# Reading a Nanobody Interface on a Bacterial CULT Domain

A tryptophan on a strand, with a leucine two residues along, gives this binding site its character: a greasy patch framed by polar, partly acidic loops. The target is a bacterial CULT domain-containing protein; the CULT domain is the fold with which human cereblon binds thalidomide. The binder is a nanobody, numbered sequentially along the chain shown. All structures and all verdicts on binding below come from computation; none is a laboratory result.

Target sequence: MESDTEVAPDNTVRCAACGHDVTDRRLAIEVSGSHWHRCRNPAGWSFQIGCFSDAPGCSSDGSATDHATWFPGYAWCFAPCGSCGTHLGWWYLGRDTFVGLIVSRIR

Starting nanobody: EVQLVESGGGLVQPGGSLRLSCAASGRISRIDPIGWFRQAPGQEREFVALIKWSDGTADYSDSAKGRFTISRDNAKNTVYLQMNSLKPEDTGVYFCAAVRLSGGARTYWGQGTQVTVSS

Structure prediction before any mutation:
């Protein structure tokens, strides 16, 4: 009988390292036909990322570049946790702005 | 809101130079970074250069590195793109882009300025 006094689902996405509120599952988007992407950087490290239209709990860090971008037409910069600085993903700056968050580093 | 006004485009011969300007106005306190994208006919808009208002850190696409320099004048809320050694491949509409990452992520665009590199 839980639906009559509705408990809002917890849609908050948090930094796995420190618990800081980073984004909301309702801000999930698809890019190039998928929310999820498995990507490999030039050093050979693989990441699974989820795409979001915004991540208010992230800051931005470092230079913006298109080098080795996983999303053609977009420059990227680092998106660390705004509280603890853990590298959570990348901002993508192009026709629109979105963020790719590393699945293993959010909860 | 944020308004962006580009200027400085034109027709230039290969090997020539142009300097683009982008004057930003309105609610620009949360804008960081700001810079330039370009679009050739029939192509997707592509990154050229971005600069951070906060510290002047600049980055460039691979095609722009070594030929283009982005700079800022925070007192005038203006960003410049010095384009040297221009090639026909640089032809396109150059758009100023202002990015807000805090308080709701959003990109603001100017109307664009045409750059044509032709012999």
């Amino acid at each position: 009988m839980e639906s009559d006094t509705e408990v809002a689902p917890d849609n908050t996405v948090r930094c796995a390292a420190c618990g800081h509120d980073v984004t909301d599952r309702r801000l999930a988007i698809e890019v190039s036909g998928s929310h999820w992407h498995r990507c490999r950087n030039p050093a050979g490290w693989s990441f699974q990322i989820g795409c979001f239209s915004d991540a208010p709990g992230c800051s931005s860090d470092g230079s913006a570049t298109d080098h080795a971008t996983w999303f053609p037409g977009y420059a990227w910069c680092f998106a660390p946790c705004g509280s603890c600085g853990t590298h959570l993903g990348w901002w993508y700056l192009g026709r629109d702005t979105f963020v790719g968050l590393i699945v293993s580093r959010i909860r | 809101e944020v308004q962006l006004v580009e200027s400085g485009g034109g027709l230039v011969q290969p090997g020539g130079s142009l300097r683009l300007s982008c004057a930003a106005s309105g609610r620009i306190s949360r804008i960081d970074p700001i810079g330039w994208f370009r679009q050739a006919p029939g192509q997707e808009r592509e990154f050229v250069a971005l600069i951070k208002w906060s510290d002047g850190t600049a980055d460039y696409s691979d095609s722009a590195k070594g030929r283009f320099t982005i700079s800022r004048d925070n007192a005038k809320n203006t960003v410049y793109l010095q384009m040297n050694s221009l090639k026909p491949e640089d032809t396109g509409v150059y758009f100023c882009a202002a990015v807000r990452l805090s308080g709701g992520a959003r990109t603001y665009w100017g109307q664009g300025t045409q750059v044509t590199v032709s012999s």

The tryptophan is Trp91 and the leucine Leu93. In the starting model, the binder's Leu101 packs against Trp91, while its Pro33, Phe37 and Leu50 meet Leu93. Thr57 and Asp59 lie against the target's Ser63, and Ala105 bonds through its backbone to the target's Asp54. Each mutant below is compared with the reference, the best design so far. Try to guess each verdict before reading it.

## 1. Ser102→Pro

Ser102 sits in CDR3, with no steady contact to the target. The substitution trades a small polar side chain for a rigid, nonpolar one.

The calculation neither favors nor disfavors this mutant, so the reference keeps Ser102. Pro102 does pack against the target's Pro56 and Trp91. Leu101 also gains Leu93, and the backbones of Gly103 and Gly104 hydrogen-bond to Asp54. Why these extra contacts bring no predicted gain is unclear.

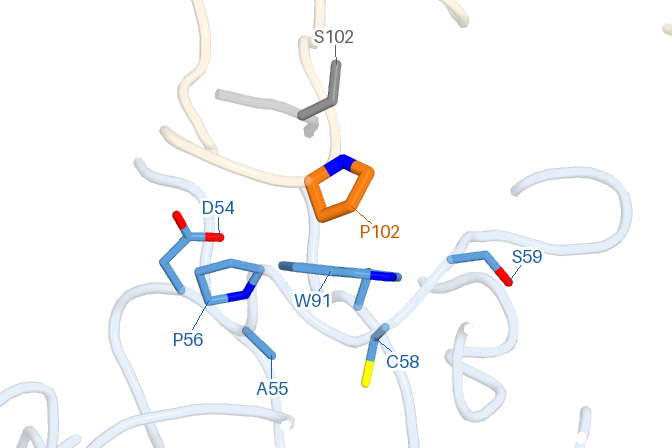
Ser102→Pro in close-up, with the old side chain gray, the new one orange, and the target's Asp54, Ala55, Pro56, Cys58, Ser59 and Trp91 blue. Here and below, any dashes link polar atoms that lie close in one sampled model; some don't hold up in repeat predictions, and the text doesn't count them.

## 2. Asp59→Glu with Arg106→Glu

Asp59, in CDR2, hydrogen-bonds to the target's Ser63 and packs on Ser63 and Ala64. Arg106, in CDR3, only grazes Thr97. One substitution lengthens an acid; the other reverses a charge.

The mutant is strongly disfavored by the calculation, and the reference stands. The model gives no reliable placement for either glutamate. A negative charge at 106 may sit poorly in a site rich in aspartates, but the pair cannot be separated.

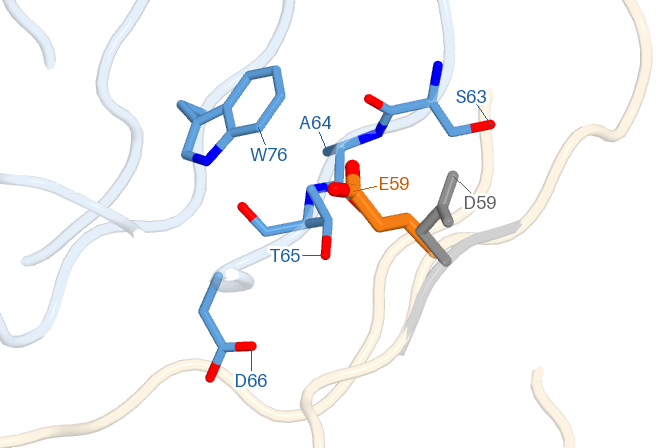
Asp59→Glu, laid onto the earlier design's pose, near the target's Ser63, Ala64, Thr65, Asp66 and Trp76.

## 3. Lys52→Asn

Lys52, in CDR2, lightly touches the target's Ser60 and Gly62. Asparagine is shorter and uncharged.

Strongly disfavored by the calculation, this mutant leaves the reference unchanged. Its pose is too uncertain to read new contacts. A likely factor is the lost positive charge, since the loop Lys52 touches also contains Asp61.

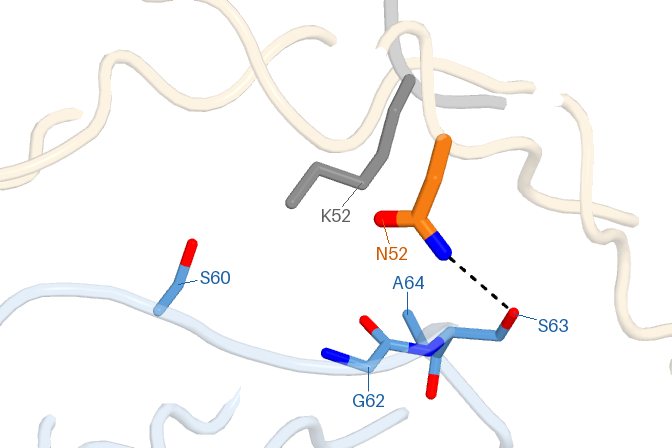
Lys52→Asn in close-up, with the target's Ser60, Gly62, Ser63 and Ala64.

## 4. Val99→Glu with Gly104→Lys

Both residues are in CDR3. Val99 lightly touches the target's Leu93 and Thr97, and Gly104 comes just within reach of Asp54. The substitutions introduce an acid at 99 and a long basic chain at 104.

The calculation strongly disfavors the mutant, and neither change is kept. The predicted pose cannot be trusted in detail. An acid facing greasy Leu93 is a plausible problem, though Lys104 may share the blame.

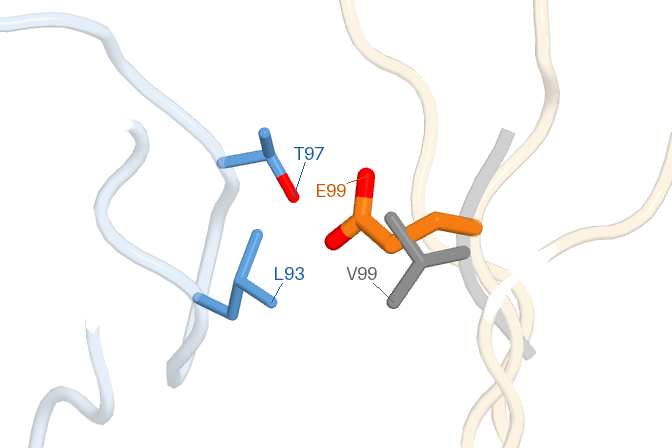
Val99→Glu, laid onto the earlier design's pose, with the target's Leu93 and Thr97.

## 5. Val99→Ile with Gly104→Val

The same two positions change again, this time to nonpolar side chains. Val99 starts from its light touch on Leu93 and Thr97, Gly104 from its slight contact with Asp54.

This mutant is disfavored by the calculation, and the reference remains as it was. New contacts cannot be read with confidence. Isoleucine is a mild change in a greasy spot, so a side chain where glycine had none may be the larger problem; the pairing leaves that open.

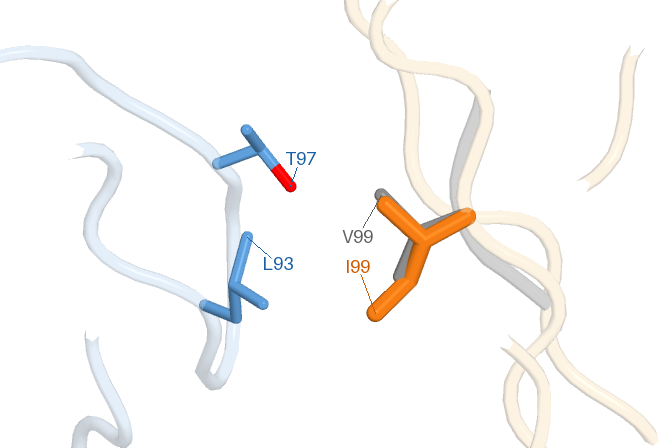
Val99→Ile in close-up, with the target's Leu93 and Thr97.

## 6. Arg106→Val

Here Arg106 changes alone. It makes only slight contact with the target's Thr97, and valine replaces its long, positively charged chain with a short, nonpolar one.

By the calculation, the mutant is strongly disfavored, and Arg106 stays. No dependable pose emerges for Val106. So light a contact does not explain so large an effect; loss of positive charge near an acidic site is one possible reason.

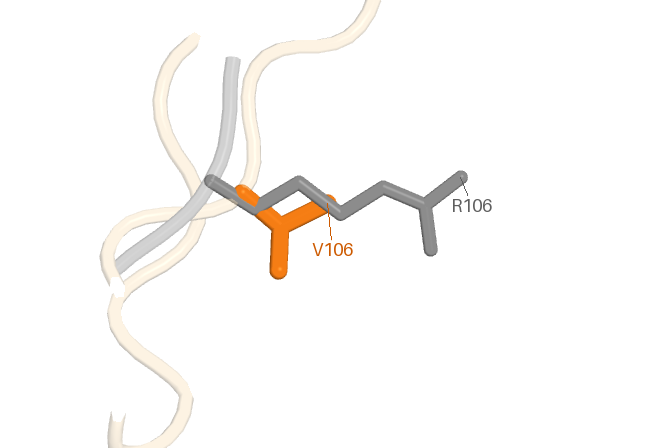
Arg106→Val, laid onto the earlier design's pose, with no target residue close enough to be drawn.

## 7. Thr57→Arg with Gly104→Arg

Thr57, in CDR2, packs on the target's Ser63; Gly104, in CDR3, lightly meets Asp54. Both become long, basic residues.

The mutant is disfavored by the calculation, so both arginines are dropped. Neither is placed with confidence. Extra positive charge might be expected to suit the aspartates, so bulk may be what counts against this pair, though which arginine matters more is unknown.

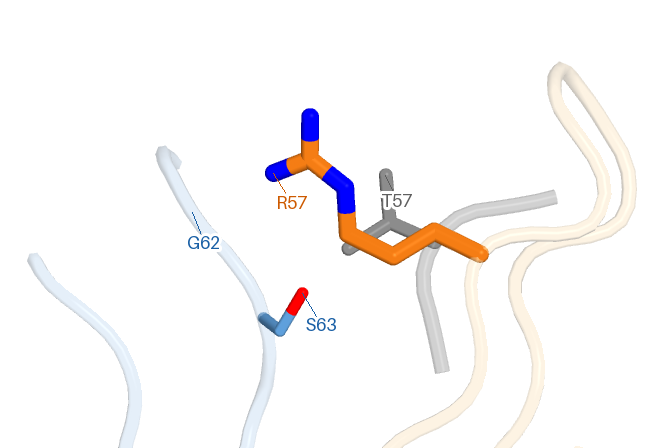
Thr57→Arg in close-up, with the target's Gly62 and Ser63.

## 8. Asp59→Ile with Gly104→Phe

Asp59 hydrogen-bonds to the target's Ser63 and packs on Ser63 and Ala64, while Gly104 lightly touches Asp54. Both substitutions bring in larger, nonpolar side chains.

The calculation disfavors this mutant too, and the reference is retained. The new contacts are not resolved. Isoleucine cannot make the side-chain hydrogen bond to Ser63, which probably costs something, but Phe104 changes at the same time.

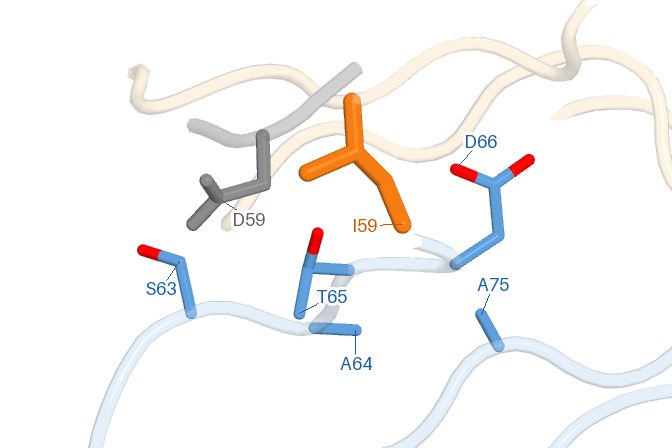
Asp59→Ile in close-up, with the target's Ser63, Ala64, Thr65, Asp66 and Ala75.

## 9. Leu50→Phe

Leu50, in CDR2, packs on the target's Ala64 and Leu93. Phenylalanine keeps the position nonpolar but adds a bulkier, aromatic ring.

The mutant is favored by the calculation and becomes the reference, now carrying Phe50. The new side chain packs on Ala75 as well as Ala64 and Leu93. Phe37 loses Leu93 and Asp59 loses its packing on Ser63, so the larger nonpolar surface at 50 presumably outweighs those losses.

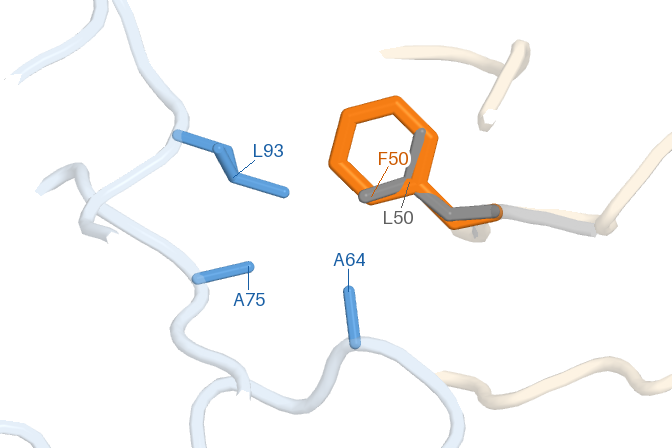
Leu50→Phe in close-up, with the target's Ala64, Ala75 and Leu93.

## 10. Asp59→Tyr with Ala105→Gly

In the current reference, Asp59 hydrogen-bonds to the target's Ser63 and packs on Ala64 and Thr65. Ala105, in CDR3, packs on Trp91 and Thr97, and its backbone bonds to Asp54. One substitution adds a large aromatic ring; the other removes a methyl group.

Strong disfavor is the calculation's verdict, and neither change is carried forward. The pose is unreliable. Glycine has no side chain to pack on Trp91, a possible cost, but Tyr59 could equally be responsible.

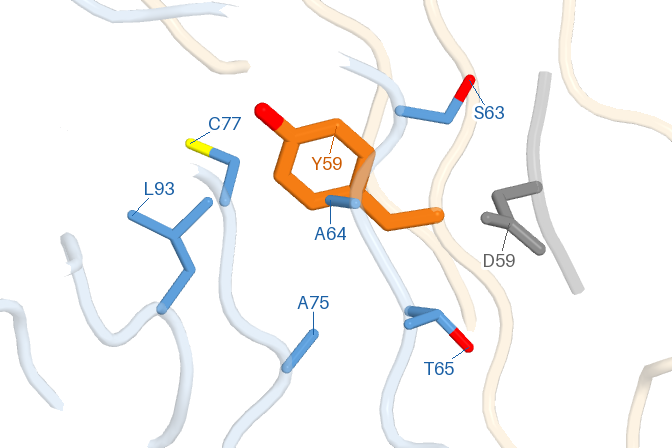
Asp59→Tyr in close-up, with the target's Ser63, Ala64, Thr65, Ala75, Cys77 and Leu93.

## 11. Gly104→Pro with Arg106→Leu

Both positions lie in CDR3, where Gly104 lightly touches the target's Asp54 and Arg106 grazes Thr97. Proline is rigid; leucine is nonpolar and uncharged.

This mutant is strongly disfavored by the calculation, leaving the reference in place. Neither new residue has a trustworthy position. Loss of the arginine's positive charge may contribute, but the share due to Pro104 is unknown.

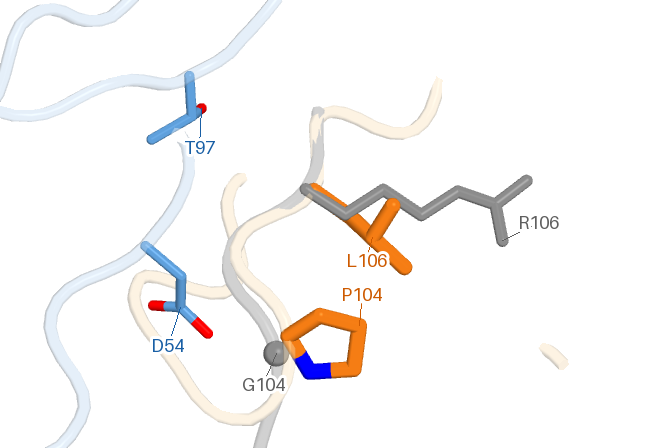
Gly104→Pro and Arg106→Leu in close-up, with the target's Asp54 and Thr97.

## 12. Val99→Phe with Ser102→Pro

Val99 now packs on the target's Leu93, while Ser102 has no steady contact. The substitutions place an aromatic ring at 99 and a rigid, nonpolar residue at 102.

The calculation favors the mutant, and the reference now carries Phe99 and Pro102. Phe99 keeps to Leu93, and Pro102 packs on Pro56 and Trp91. Leu101 gains Leu93, and the backbones of Gly103 and Gly104 bond to Asp54. Added nonpolar surface probably helps, but credit cannot be assigned within the pair.

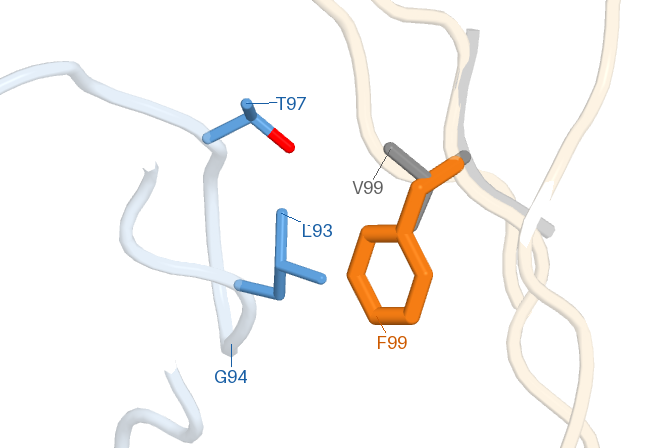
Val99→Phe in close-up, with the target's Leu93, Gly94 and Thr97.

## 13. Pro33→Phe

Pro33, in CDR1, packs on the target's Leu93. Phenylalanine offers a larger, aromatic side chain at the same place.

Favored by the calculation, Phe33 enters the reference. It packs on Ser63, Ala64, Cys77 and Leu93, and Phe99 adds a contact with Gly94. The likely reason is size: the ring covers more of the nonpolar patch.

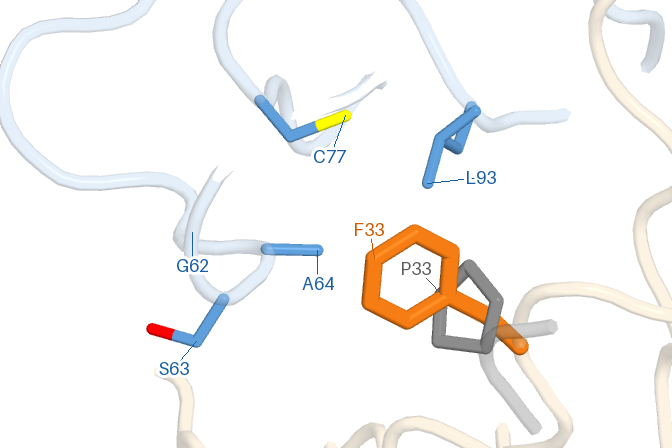
Pro33→Phe in close-up, with the target's Gly62, Ser63, Ala64, Cys77 and Leu93.

## 14. Pro102→Asp

Pro102 now packs on the target's Pro56, Cys58, Ser59 and Trp91. Aspartate replaces this nonpolar residue with a charged one.

The mutant is disfavored by the calculation, so Pro102 stays. Asp102 has no steady target contact. The backbone bonds from Gly103 and Gly104 to Asp54 disappear, as does the Thr107 side chain's bond to the backbone of Gly94. An acid is probably a poor match for Trp91 and Pro56.

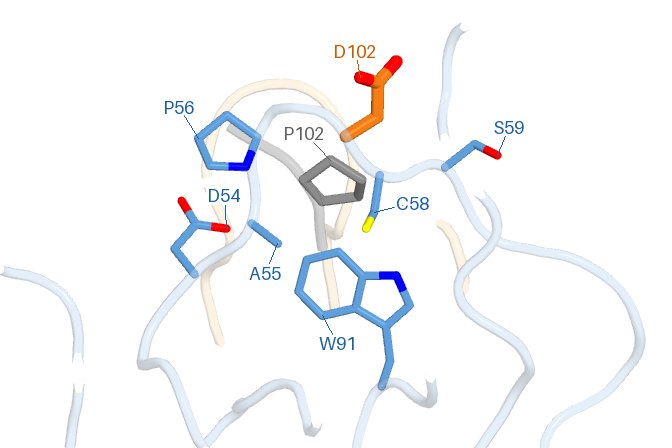
Pro102→Asp in close-up, with the target's Asp54, Ala55, Pro56, Cys58, Ser59 and Trp91.

## 15. Lys52→Asp

Lys52 lightly touches the target's Asp61 and Gly62. Aspartate is shorter and carries the opposite charge.

The calculation disfavors this mutant, and Lys52 is kept. Asp52 only brushes Gly62, and Asp59 loses its hydrogen bond to Ser63. Putting a negative charge near Asp61 in place of a positive one is the likely fault.

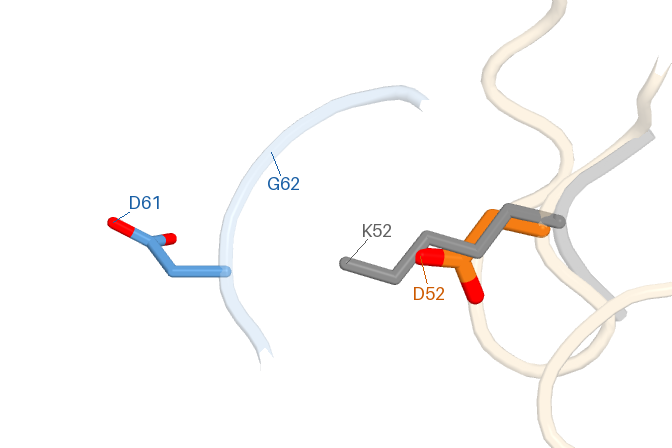
Lys52→Asp in close-up, with the target's Asp61 and Gly62.

## 16. Phe33→Tyr with Phe50→Leu

Phe33 packs on the target's Ser63, Ala64, Cys77 and Leu93; Phe50 packs on Ala64, Ala75 and Leu93. Tyrosine adds a hydroxyl at 33, and leucine restores the original residue at 50.

The mutant is favored by the calculation, and the reference takes on Tyr33 and Leu50. The Tyr33 side chain hydrogen-bonds to the backbone of Gly62 and packs on Ala64, Cys77 and Leu93. Leu50 holds Ala64 and Leu93 but gives up Ala75. The Lys52 side chain bonds to the backbone of Ser60, and Thr57 and Asp59 pack on Ser63. The added polar contacts may explain the gain, which belongs to the pair.

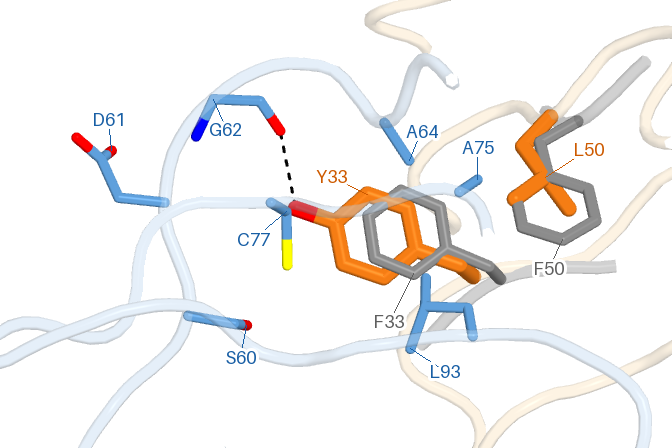
Phe33→Tyr and Phe50→Leu in close-up, with the target's Ser60, Asp61, Gly62, Ala64, Ala75, Cys77 and Leu93.

## 17. Thr57→Asp with Asp59→Ser

Thr57 packs on the target's Ser63, while Asp59 hydrogen-bonds to Ser63 and packs on Ser63 and Thr65. The substitutions move the acid from 59 to 57 and leave a small polar residue at 59.

This mutant is disfavored by the calculation, and neither change is adopted. Asp57 hydrogen-bonds to Ser63, and the Ser59 side chain bonds to the backbone of Ala64. Hydrogen bonding survives but the packing does not, which may be the cost; the two effects remain entangled.

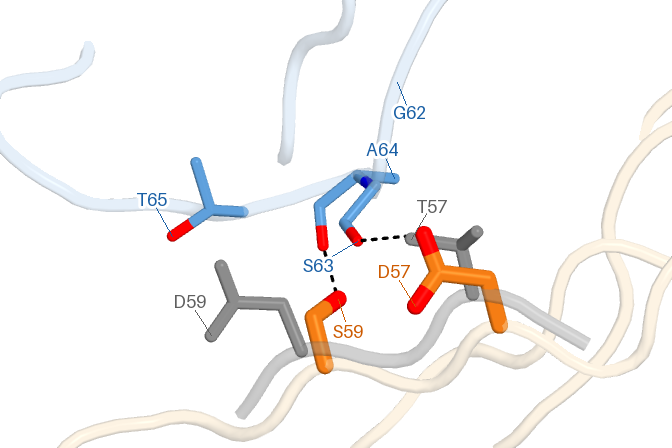
Thr57→Asp and Asp59→Ser in close-up, with the target's Gly62, Ser63, Ala64 and Thr65.

## The final design

The mutant from section 16 is the overall best, and the calculation strongly favors it over the starting design. It differs from the start by Tyr33, Phe99 and Pro102.

Final nanobody: EVQLVESGGGLVQPGGSLRLSCAASGRISRIDYIGWFRQAPGQEREFVALIKWSDGTADYSDSAKGRFTISRDNAKNTVYLQMNSLKPEDTGVYFCAAFRLPGGARTYWGQGTQVTVSS

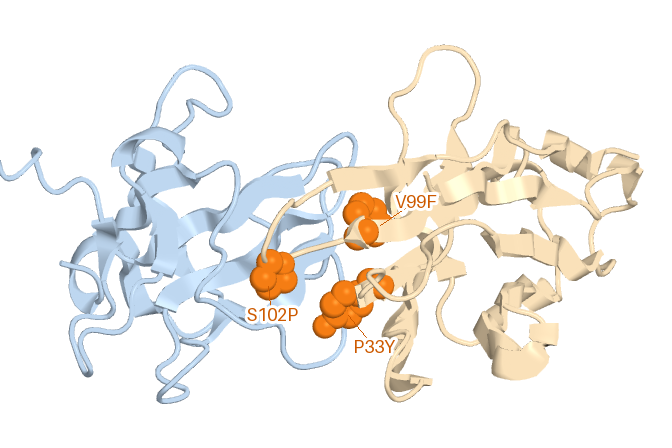
The whole final complex, with the target pale blue, the binder pale orange, and the side chains that differ from the start shown as orange spheres.

## What this target wants from a binder

The predictions favor nonpolar and aromatic side chains over Leu93 and Trp91. At 33, an aromatic residue does better than proline; tyrosine's advantage over phenylalanine is known only together with Leu50. Position 50 accepts leucine or phenylalanine, and the better choice may depend on residue 33. Phe99 is favored alongside Pro102. Proline at 102 changes nothing by itself in the starting design, yet aspartate there is disfavored later.

Around the polar loops, charge seems to matter. Lys52 and Arg106 are best kept: each is disfavored when replaced alone, despite modest contacts in the starting model. Asp59 and Thr57 suit Ser63, and every replacement tried is disfavored, though always in a pair. The same doubt applies to Gly104, where no side chain tried is favored, and to Ala105. Near Asp54, the backbones of Gly103, Gly104 and Ala105 do the bonding, so this stretch is best left small.

Avoid acids against the nonpolar patch or in place of the basic residues, and be wary of bulk at 104.